# Shaping a Three-Helix Binder to the Surface of an HNH Endonuclease

The target is an HNH endonuclease from Actinomycetota, a member of a family of enzymes that cut nucleic acids. The binder covers a mostly greasy surface with charged edges. Ala70, Ala71 and Ile76 form one patch, while Pro98, Met99 and Leu100 form another. Leu40, Cys65 and Leu67 lie nearby, Glu94 and Asp96 make an acidic edge, and Lys66 adds a positive charge.

Target sequence: MRRYVERVTKQRLHQPVFRSSVLRAYGRRCAVCAIAHGSLLDAAHIVPDSHELGEASVRNGLSLCKLHHAAFDSGIMGVRPDLTVQIRRDILEEVDGPMLRHGLQARHAQSLMVVPSRRAERPDTSLLSVAYERFTSRQAMA

Starting binder sequence: GKITAKEFFDALKELDRLFAEAAENGEDFAEAFLRNPDTGRRLFRLFFESFDDDDDDEDYDEEEDMEAFAQWMQRLAS

A model of the two together, with the target as the first chain:
């Protein structure tokens, strides 16, 4: 409880500025599917703020819709340092309906559809490397 | 808290089942999603509340956000 209260307080002090900065940098679109509906978008941390390298900066952010944010945070979707989307192997091997196929499987091995036009606001390659290593470790354990 | 990989994948399976039901009934997905209040609200809250629990004082129209979510999933899946 005490840790949760401290974390929530810190996040509230920084989250509105982080969110607005990340979404603006990505033109208020999801980096993966390009949906341009603000109420469906989140600013995801590439490296979580609980990590020593996690910071509330645009280069540590991805603008993601609710679906792709959930996939990213849950370890089903990763982003390589070269900005290529990777879907977890067991998810790629599933046979199911159109949300699985078009929402996730079709994005595998494709570049992000949207990145900031300003190079200085694009994801930090070192932070992507840290996050991607976590994705591959979680994939190996799946 | 955060959604787990299992919860996310199970939610995708439920969404795809709703797509199949909608097609069987001659409905679009958004109609099927909004007509299944128990399933629809649970799936909606799974995505909206696990990542952006509001500051309690935000006065969102949940029905509008549910509709936008359903329309977007339909577009994404097409």
């Amino acid at each position: 409880m005490r840790r949760y209260v401290e974390r929530v307080t810190k996040q509230r002090l920084h989250q509105p500025v982080f969110r607005s900065s990340v979404l603006r940098a990505y033109g208020r679109r999801c980096a993966v599917c390009a949906i341009a509906h603000g109420s469906l978008l989140d600013a995801a941390h590439i490296v979580p703020d609980s990590h020593e390298l996690g910071e509330a900066s645009v280069r540590n952010g991805l603008s993601l819709c609710k679906l792709h944010h959930a996939a990213f945070d849950s370890g089903i979707m990763g982003v390589r340092p070269d900005l290529t989307v990777q879907i977890r192997r067991d998810i790629l091997e599933e046979v199911d309906g159109p949300m699985l196929r078009h929402g996730l499987q079709a994005r595998h091995a494709q570049s992000l559809m949207v990145v900031p036009s300003r190079r200085a606001e694009r994801p930090d390659t070192s932070l992507l490397s840290v996050a991607y290593e976590r994705f591959t470790s979680r994939q190996a354990m799946a | 808290g955060k959604i787990t990989a299992k919860e996310f994948f199970d939610a995708l399976k439920e969404l795809d089942r709703l797509f199949a039901e909608a097609a069987e009934n001659g409905e679009d997905f958004a109609e099927a999603f909004l007509r299944n209040p128990d399933t629809g609200r649970r799936l909606f809250r799974l995505f909206f509340e696990s990542f952006d629990d509001d500051d309690d004082d935000e006065d969102y129209d949940e029905e509008e956000d549910m509709e936008a979510f359903a329309q977007w999933m339909q577009r994404l899946a097409s």

In the starting model, helix 1 of the binder ran along both patches, helix 3 met Lys66 and Leu67, and helix 4 reached Leu40 and Met99. Structures and binding effects alike are computed here, not measured in an experiment. Each mutant was compared with the working design, and replaced it only when predicted to bind better.

## Helix 1 and the aromatic side chains around it

The first mutant combined Ile3 to Tyr in the N-terminal loop, Phe8 to Trp in helix 1 and Trp72 to Leu in helix 4. Here the three substitutions lowered predicted binding by a large margin. Ile3 had rested on the target's Ala70, Phe8 had filled the space among Leu67, Ala70, Ala71, Ile76 and Leu104, and Trp72 had covered Ile35, Leu40, Cys65 and Leu67. The model found no dependable pose for the mutant, so its new contacts cannot be read. Extra bulk at 3 and 8 may have fitted poorly, but the three effects cannot be separated.

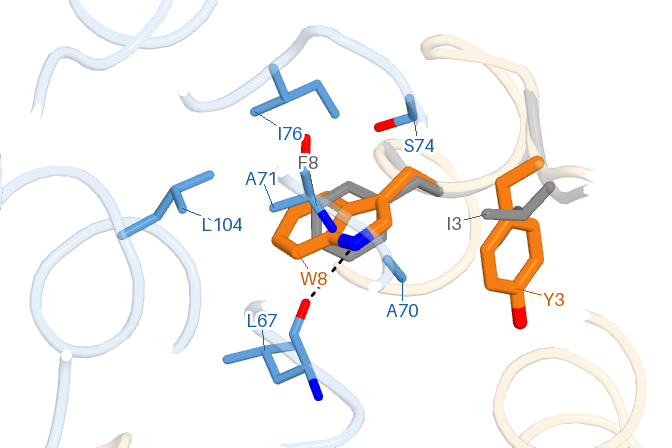
Phe8 to Trp and Ile3 to Tyr near target residues Leu67, Ala70, Ala71, Ser74, Ile76 and Leu104, with old side chains gray, new ones orange and the target blue. Throughout, dashed lines are the polar contacts of just the one model drawn; the text follows the consensus of the predictions, so the two can differ.

The next mutant took Leu12 to Pro and Phe19 to Ala in helix 1, with Phe51 to Trp in the loop after helix 3. These substitutions greatly weakened predicted affinity for the target. Leu12 had touched Leu104, Phe19 had lain over Pro98 and Met99, and Phe51 had met His69, Ala70 and Asp73. No trustworthy placement emerged. Proline tends to break helices, so Leu12 to Pro is a plausible culprit, though not an isolated one.

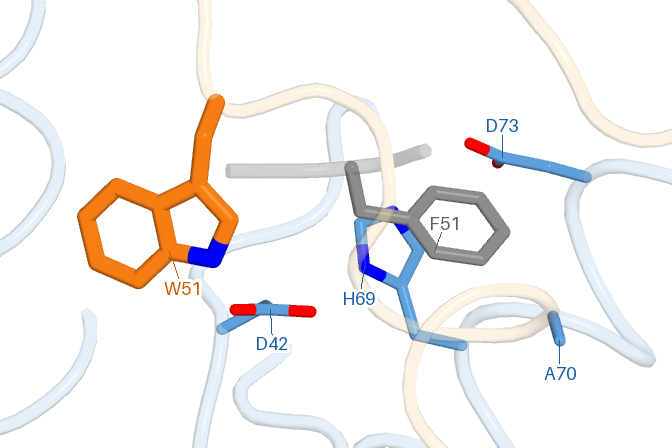
Phe51 to Trp, with the mutant laid onto the earlier design's pose, near target residues Asp42, His69, Ala70 and Asp73.

## Helix 4, helix 3 and the acidic edge

In helix 4, Met73 became Pro and Leu76 became Ile. Relative to the working design, the pair was likely detrimental to binding, by a clear but not extreme margin in the predictions. Pro73 kept Met73's contact with Met99, while residue 76 moved from Gly103 to Cys33 and His102. Since contacts were largely preserved, the loss may reflect proline's strain on the helix.

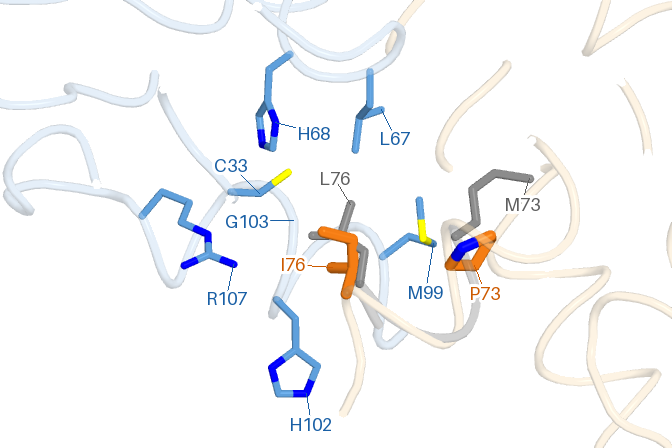
Leu76 to Ile and Met73 to Pro near target residues Cys33, Leu67, His68, Met99, His102, Gly103 and Arg107.

Another mutant joined Phe19 to Leu in helix 1, Phe47 to His in helix 3 and Phe51 to Asn in the loop. Once these were introduced, the modelled interaction with the target weakened severely. Phe47 had sat against Lys66, Leu67 and Ala70; Phe19 and Phe51 still held the contacts described earlier. The mutant's pose was too uncertain to interpret. Replacing greasy rings with polar groups at 47 and 51 probably cost hydrophobic contact, but the blame cannot be divided.

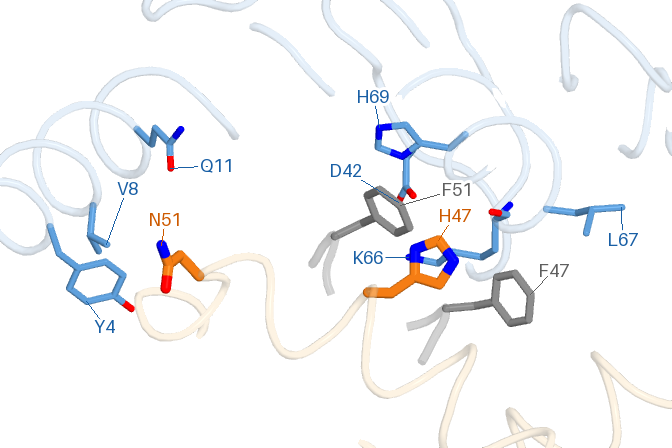
Phe47 to His and Phe51 to Asn, with the mutant laid onto the earlier design's pose, near target residues Tyr4, Val8, Gln11, Asp42, Lys66, Leu67 and His69.

Phe9 to Ile in helix 1 was then combined with Phe47 to Ile and Phe51 to Lys. Owing to these substitutions, the predicted complex weakened, though less severely. Residue 9 moved from Ile91 and Glu94 to Ile76 and Ile91. Ile47 only grazed Lys66 and Leu67, and Lys51 held nothing steadily. The binder's unchanged Lys13 gained a salt bridge with Glu94, yet Ile3 lost Ala70 and Trp72 lost Leu40. The new charge pairing apparently did not repay the lost hydrophobic contact.

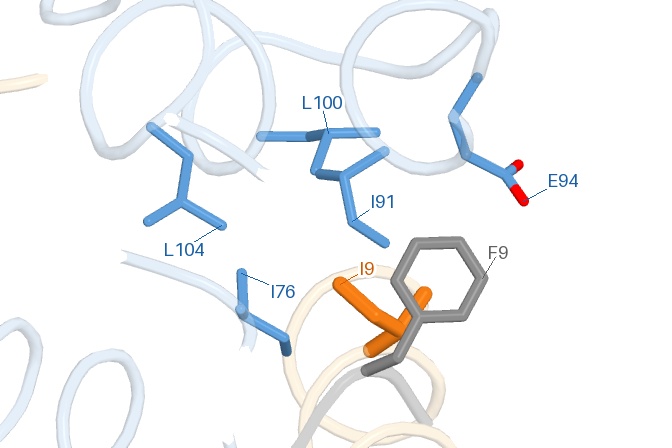
Phe9 to Ile near target residues Ile76, Ile91, Glu94, Leu100 and Leu104.

Asp16 to Tyr in helix 1, Phe47 to Trp in helix 3 and Ala68 to Phe in helix 4 came together next. The combination was expected to weaken the complex with the target drastically. Asp16 had been a mixed blessing: its negative charge lay close to the target's Asp96, but its side chain hydrogen-bonded to the backbone of Gly97, Met99 and Leu100. Ala68 had touched His37. With no reliable pose, the simplest inference is that three larger side chains crowded the interface.

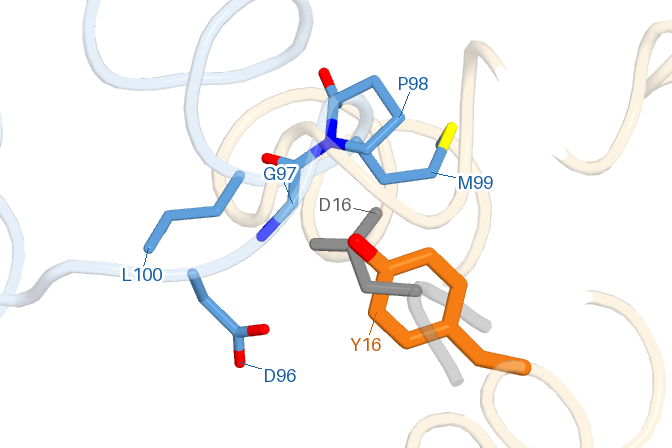
Asp16 to Tyr, with the mutant laid onto the earlier design's pose, near target residues Asp96, Gly97, Pro98, Met99 and Leu100.

## The Ala70 patch and the Glu94 edge

The following mutant changed Phe8 to Leu in helix 1 and Trp72 to His in helix 4. Here the pair raised predicted binding clearly, and both substitutions entered the working design. Leu8 kept Ala70, Ala71 and Ile76 but gave up Leu67 and Leu104. His72 kept Ile35, Leu40 and Cys65 but gave up Leu67, and Leu76 left Gly103. Contacts alone do not explain the gain; smaller side chains may simply have fitted with less strain.

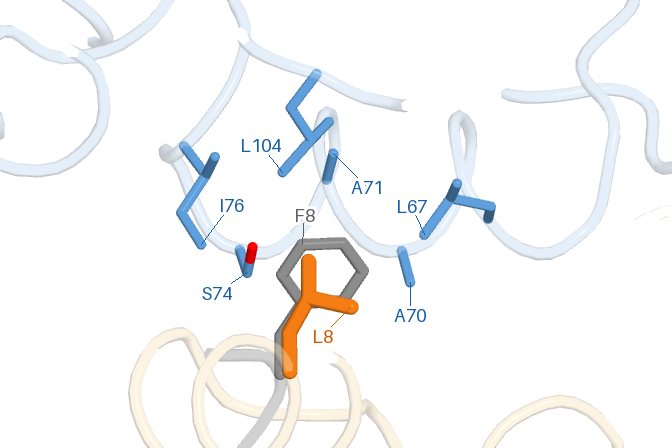
Phe8 to Leu near target residues Leu67, Ala70, Ala71, Ser74, Ile76 and Leu104.

On that background, Ala5 to Tyr and Leu15 to Ile in helix 1 were joined by Leu76 to Tyr in helix 4. Predicted affinity for the target fell heavily. Ala5 had touched Ile76, Leu15 had touched Met99, and Leu76 now lay among Cys33, Leu67 and Met99. The mutant had no well-defined pose. Two bulky tyrosines may have been hard to accommodate, although the role of Ile15 remains unresolved.

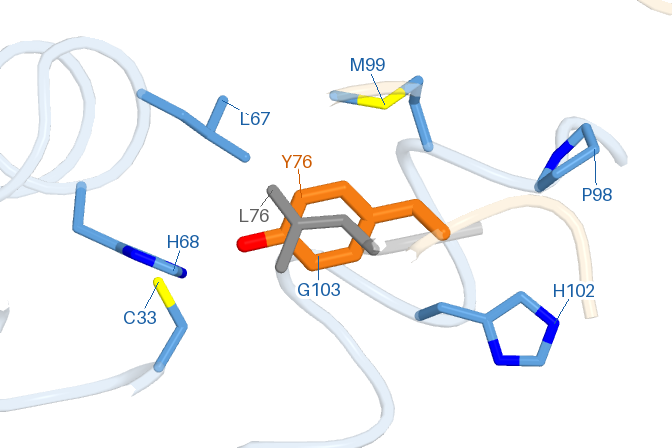
Leu76 to Tyr near target residues Cys33, Leu67, His68, Pro98, Met99, His102 and Gly103.

Phe9 to Leu in helix 1, Phe48 to Tyr in helix 3 and Ala77 to Gly in helix 4 followed. Relative to the working design, they were likely neutral for binding, so none was carried forward. Leu9 kept Glu94 but lost Leu100. Tyr48 exchanged Leu40 for a side-chain hydrogen bond to the backbone of Ser39, while keeping Lys66. Gly77 merely brushed Pro98, Met99 and His102. The small gains and losses may have offset one another.

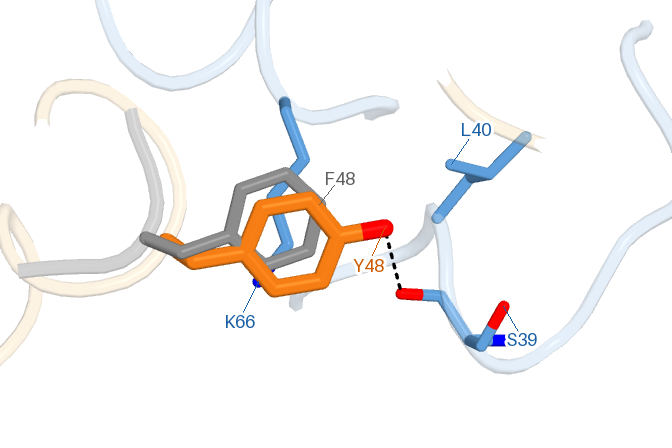
Phe48 to Tyr near target residues Ser39, Leu40 and Lys66.

Phe9 to Leu returned alongside Ile3 to Met in the N-terminal loop and Lys13 to Arg in helix 1. Once the three were introduced, the predicted interaction with the target strengthened clearly, and all were carried forward. Met3 retained Ala70, and Leu9 now lay against Ile91. Lys13 had hardly reached Asp96, whereas Arg13 formed salt bridges with both Glu94 and Asp96. Opposite charges offer a sensible partial explanation, but the gain belongs to the set.

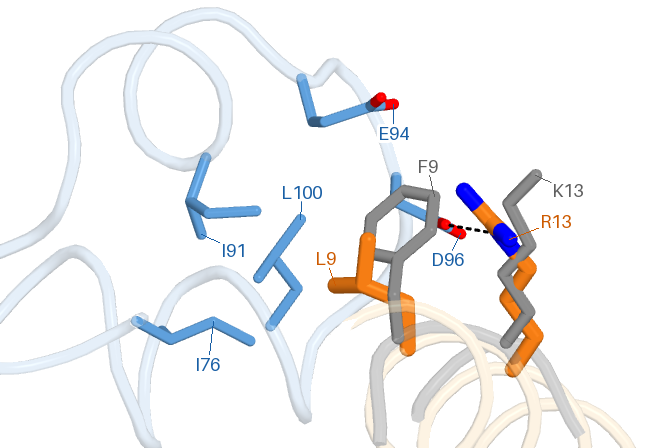
Phe9 to Leu and Lys13 to Arg near target residues Ile76, Ile91, Glu94, Asp96 and Leu100.

## Around Met99 and the connecting loops

Asp16 to Ile in helix 1 was paired with Glu58 to Tyr in a loop. Owing to this pair, the predicted complex weakened sharply. Asp16 still packed against Gly97, Pro98 and Met99 and hydrogen-bonded to Met99's backbone, while Glu58 had no steady target contact. The mutant's pose was unreliable. Isoleucine cannot replace that polar bond, a likely cost despite the removal of a charge near Asp96.

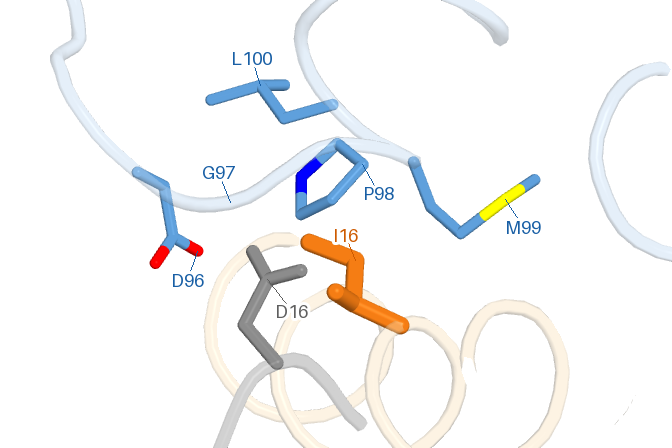
Asp16 to Ile near target residues Asp96, Gly97, Pro98, Met99 and Leu100.

Two loop residues changed next: Asp53 to Gly and Asp57 to Glu. The pair was expected to leave the complex with the target unchanged. Neither position held a steady contact before or after substitution, which probably explains the indifference. The working design stayed as it was.

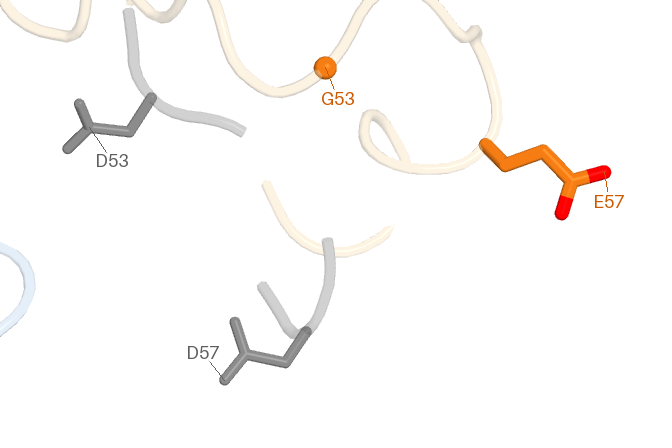
Asp57 to Glu and Asp53 to Gly, with the old binder laid onto the new pose and no target residue close enough to be drawn.

Ala5 to Ser in helix 1 was combined with Phe51 to Ile in the loop. Here the substitutions kept predicted binding steady. Ser5 stayed against Ile76 and added a hydrogen bond to the target's Arg88. Phe51 no longer had a steady contact in the working design, and Ile51 found none. The added polar bond apparently brought little net benefit.

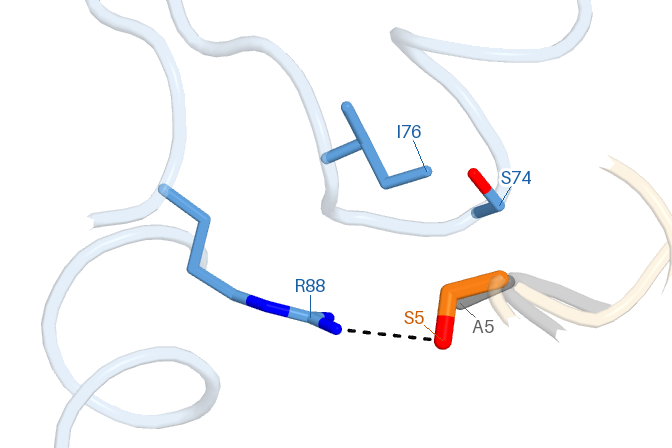
Ala5 to Ser near target residues Ser74, Ile76 and Arg88.

Helix 1 then received Leu8 to Phe, restoring the starting residue, and Asp16 to Met. Predicted affinity for the target dropped steeply. Leu8 had covered Ala70, Ala71 and Ile76, and Asp16 had kept its bond to Met99's backbone. No pose could be trusted. Losing the polar group at 16 is a plausible cause, but the return of Phe8 may also have contributed.

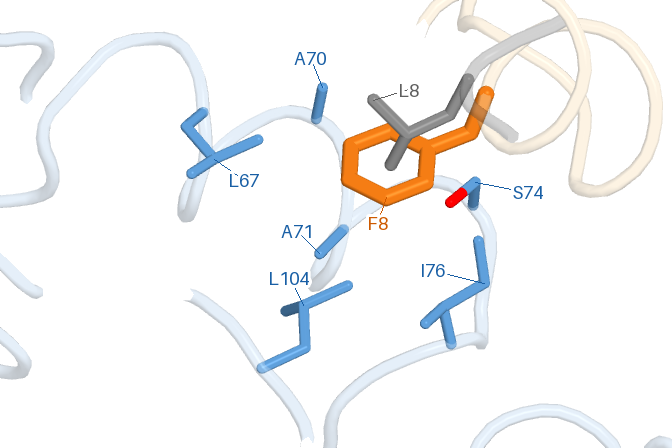
Leu8 to Phe near target residues Leu67, Ala70, Ala71, Ser74, Ile76 and Leu104.

Asp16 to Asn was tested with Phe51 to Pro. Relative to the working design, this pair was likely neutral for binding the target. Asn16 preserved the side-chain bond to Met99's backbone and added one to Asp96. Nearby, however, Arg13 lost its salt bridge with Asp96, and Leu9 and Leu12 shifted their contacts. Pro51, like Phe51, touched nothing steadily. Asparagine probably served because it is polar without being charged.

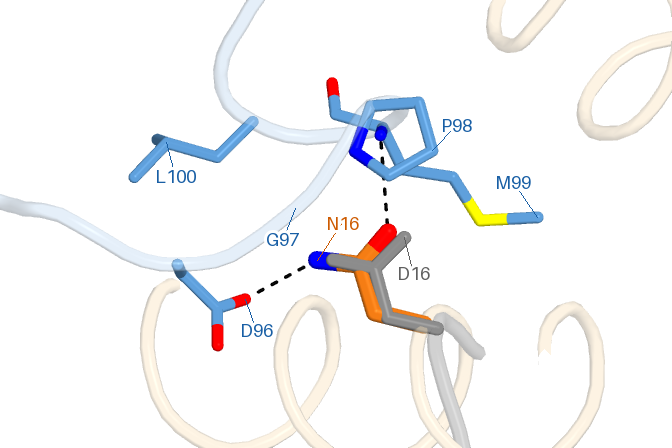
Asp16 to Asn near target residues Asp96, Gly97, Pro98, Met99 and Leu100.

## The Ser39 and Lys66 side, and back to helix 1

Phe48 to Trp in helix 3 was joined by Phe51 to Gly and Asp52 to Gln in the adjoining loop. Once they were introduced, the predicted interaction persisted essentially unaltered. Trp48 kept Lys66 and added Ser39 and Leu40. The backbone of Gly51 hydrogen-bonded to His69, and Gln52 made a faint contact with Lys66. Why these additions brought no predicted gain is not clear from the contacts.

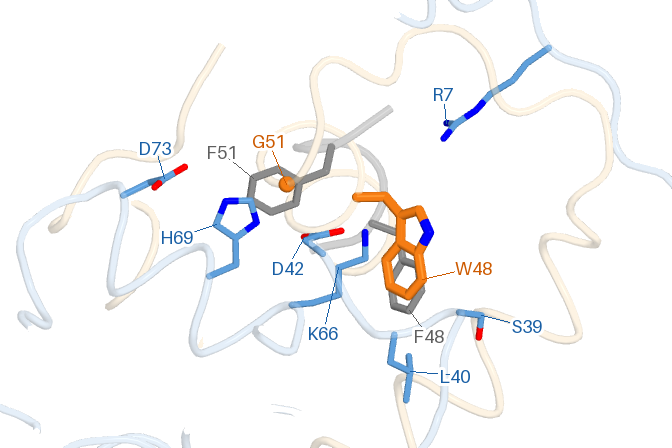
Phe48 to Trp and Phe51 to Gly near target residues Arg7, Ser39, Leu40, Asp42, Lys66, His69 and Asp73.

Helix 1 next carried Leu8 to Asp and Arg13 to Lys. Owing to these two substitutions, the predicted complex weakened profoundly. Leu8 had sat on the greasy Ala70 patch, and Arg13 had bridged Glu94 and Asp96. The mutant lacked a credible pose. A negative charge placed against a hydrophobic patch is the likelier problem, since lysine keeps arginine's positive charge.

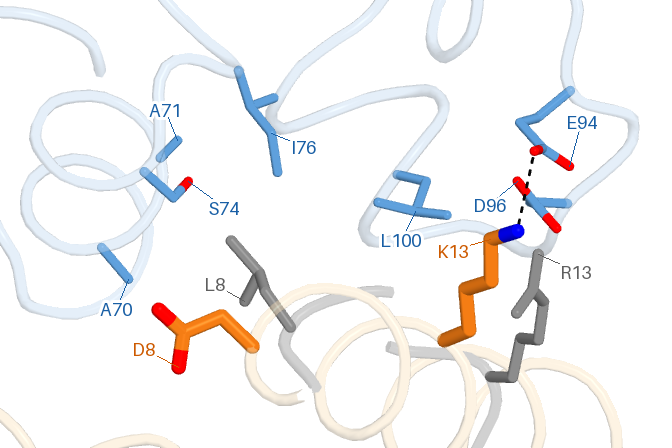
Leu8 to Asp and Arg13 to Lys near target residues Ala70, Ala71, Ser74, Ile76, Glu94, Asp96 and Leu100.

Phe51 to Asn reappeared with Asp65 to Asn in helix 4. The pair was expected to leave the complex with the target unchanged. Asp65 had hydrogen-bonded to Ser39; Asn65 only skimmed it. Residue 51 again had no steady partner. The Ser39 bond therefore seems to contribute little.

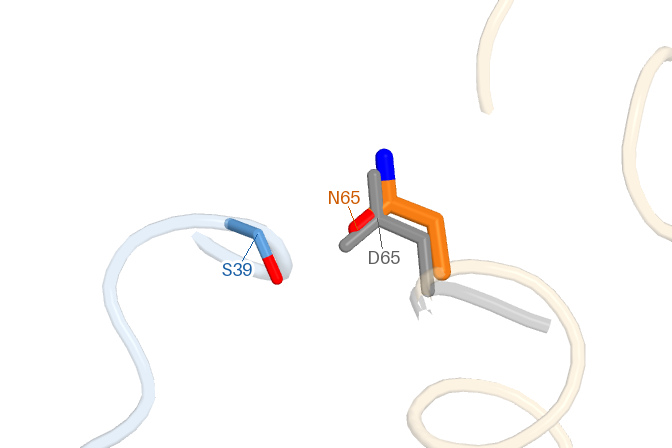
Asp65 to Asn near target residue Ser39.

Met3 to Glu in the N-terminal loop was combined with Asp16 to Val in helix 1. Here the pair lowered predicted binding dramatically. Met3 had rested on Ala70, and Asp16 had bonded to Met99's backbone. The modelled pose was again unreliable. Glutamate suits a greasy neighbor poorly and valine cannot supply the polar bond, so either change could be responsible.

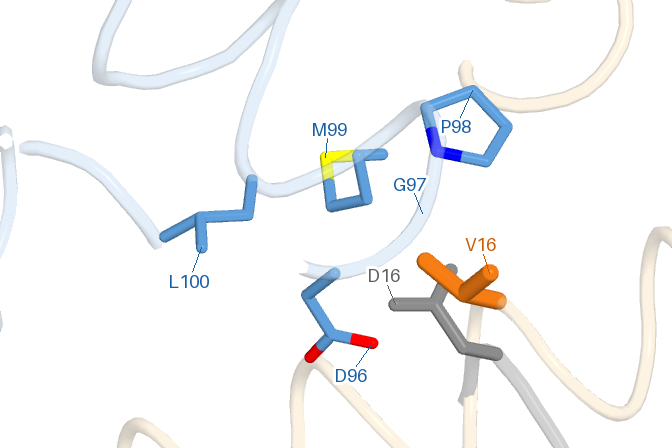
Asp16 to Val near target residues Asp96, Gly97, Pro98, Met99 and Leu100.

The best design overall was therefore the one carrying Ile3 to Met, Phe8 to Leu, Phe9 to Leu, Lys13 to Arg and Trp72 to His. It was predicted to bind far better than the starting design, with a confidently modelled interface.

Final binder sequence: GKMTAKELLDALRELDRLFAEAAENGEDFAEAFLRNPDTGRRLFRLFFESFDDDDDDEDYDEEEDMEAFAQHMQRLAS

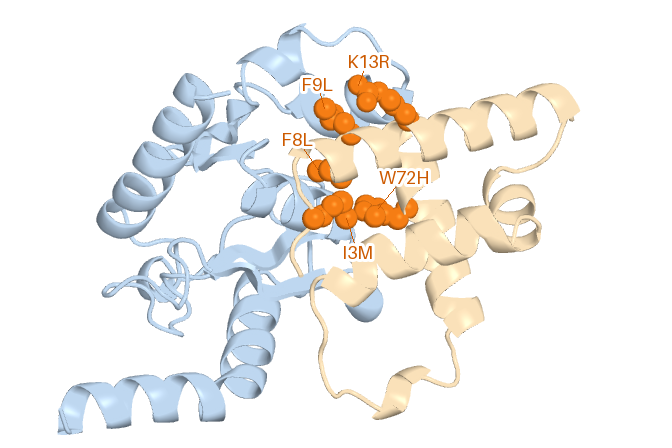
The whole final complex, with the target pale blue, the binder pale orange and the side chains that differ from the start shown as orange spheres.

## What this target wants from a binder

The predictions favor a hydrophobic helix 1 with a polar edge. Position 8 needs a greasy side chain for Ala70, Ala71 and Ile76; leucine served well, while mutants with tryptophan or aspartate there fared badly. Methionine suited position 3, and leucine was accepted at position 9. Arginine at 13 matches Glu94 and Asp96, though its separate contribution remains unproven.

Position 16 favors a compact polar side chain that can bond to Met99's backbone. Aspartate and asparagine both served, whereas every mutant with Tyr, Ile, Met or Val there lost heavily, always alongside another substitution. Leu12, Leu15 and Phe19 are best kept around Met99, and proline is best avoided within the helices.

In helix 3, Phe47 deserves preserving against Lys66 and Leu67, while position 48 tolerated Tyr or Trp. In helix 4, histidine worked at 72, and Leu76 seems preferable to isoleucine or tyrosine. Loop positions 51, 52, 53 and 57 offer more freedom in the later designs. Above all, the predictions warn against crowding the interface or placing negative charge on its greasy patches.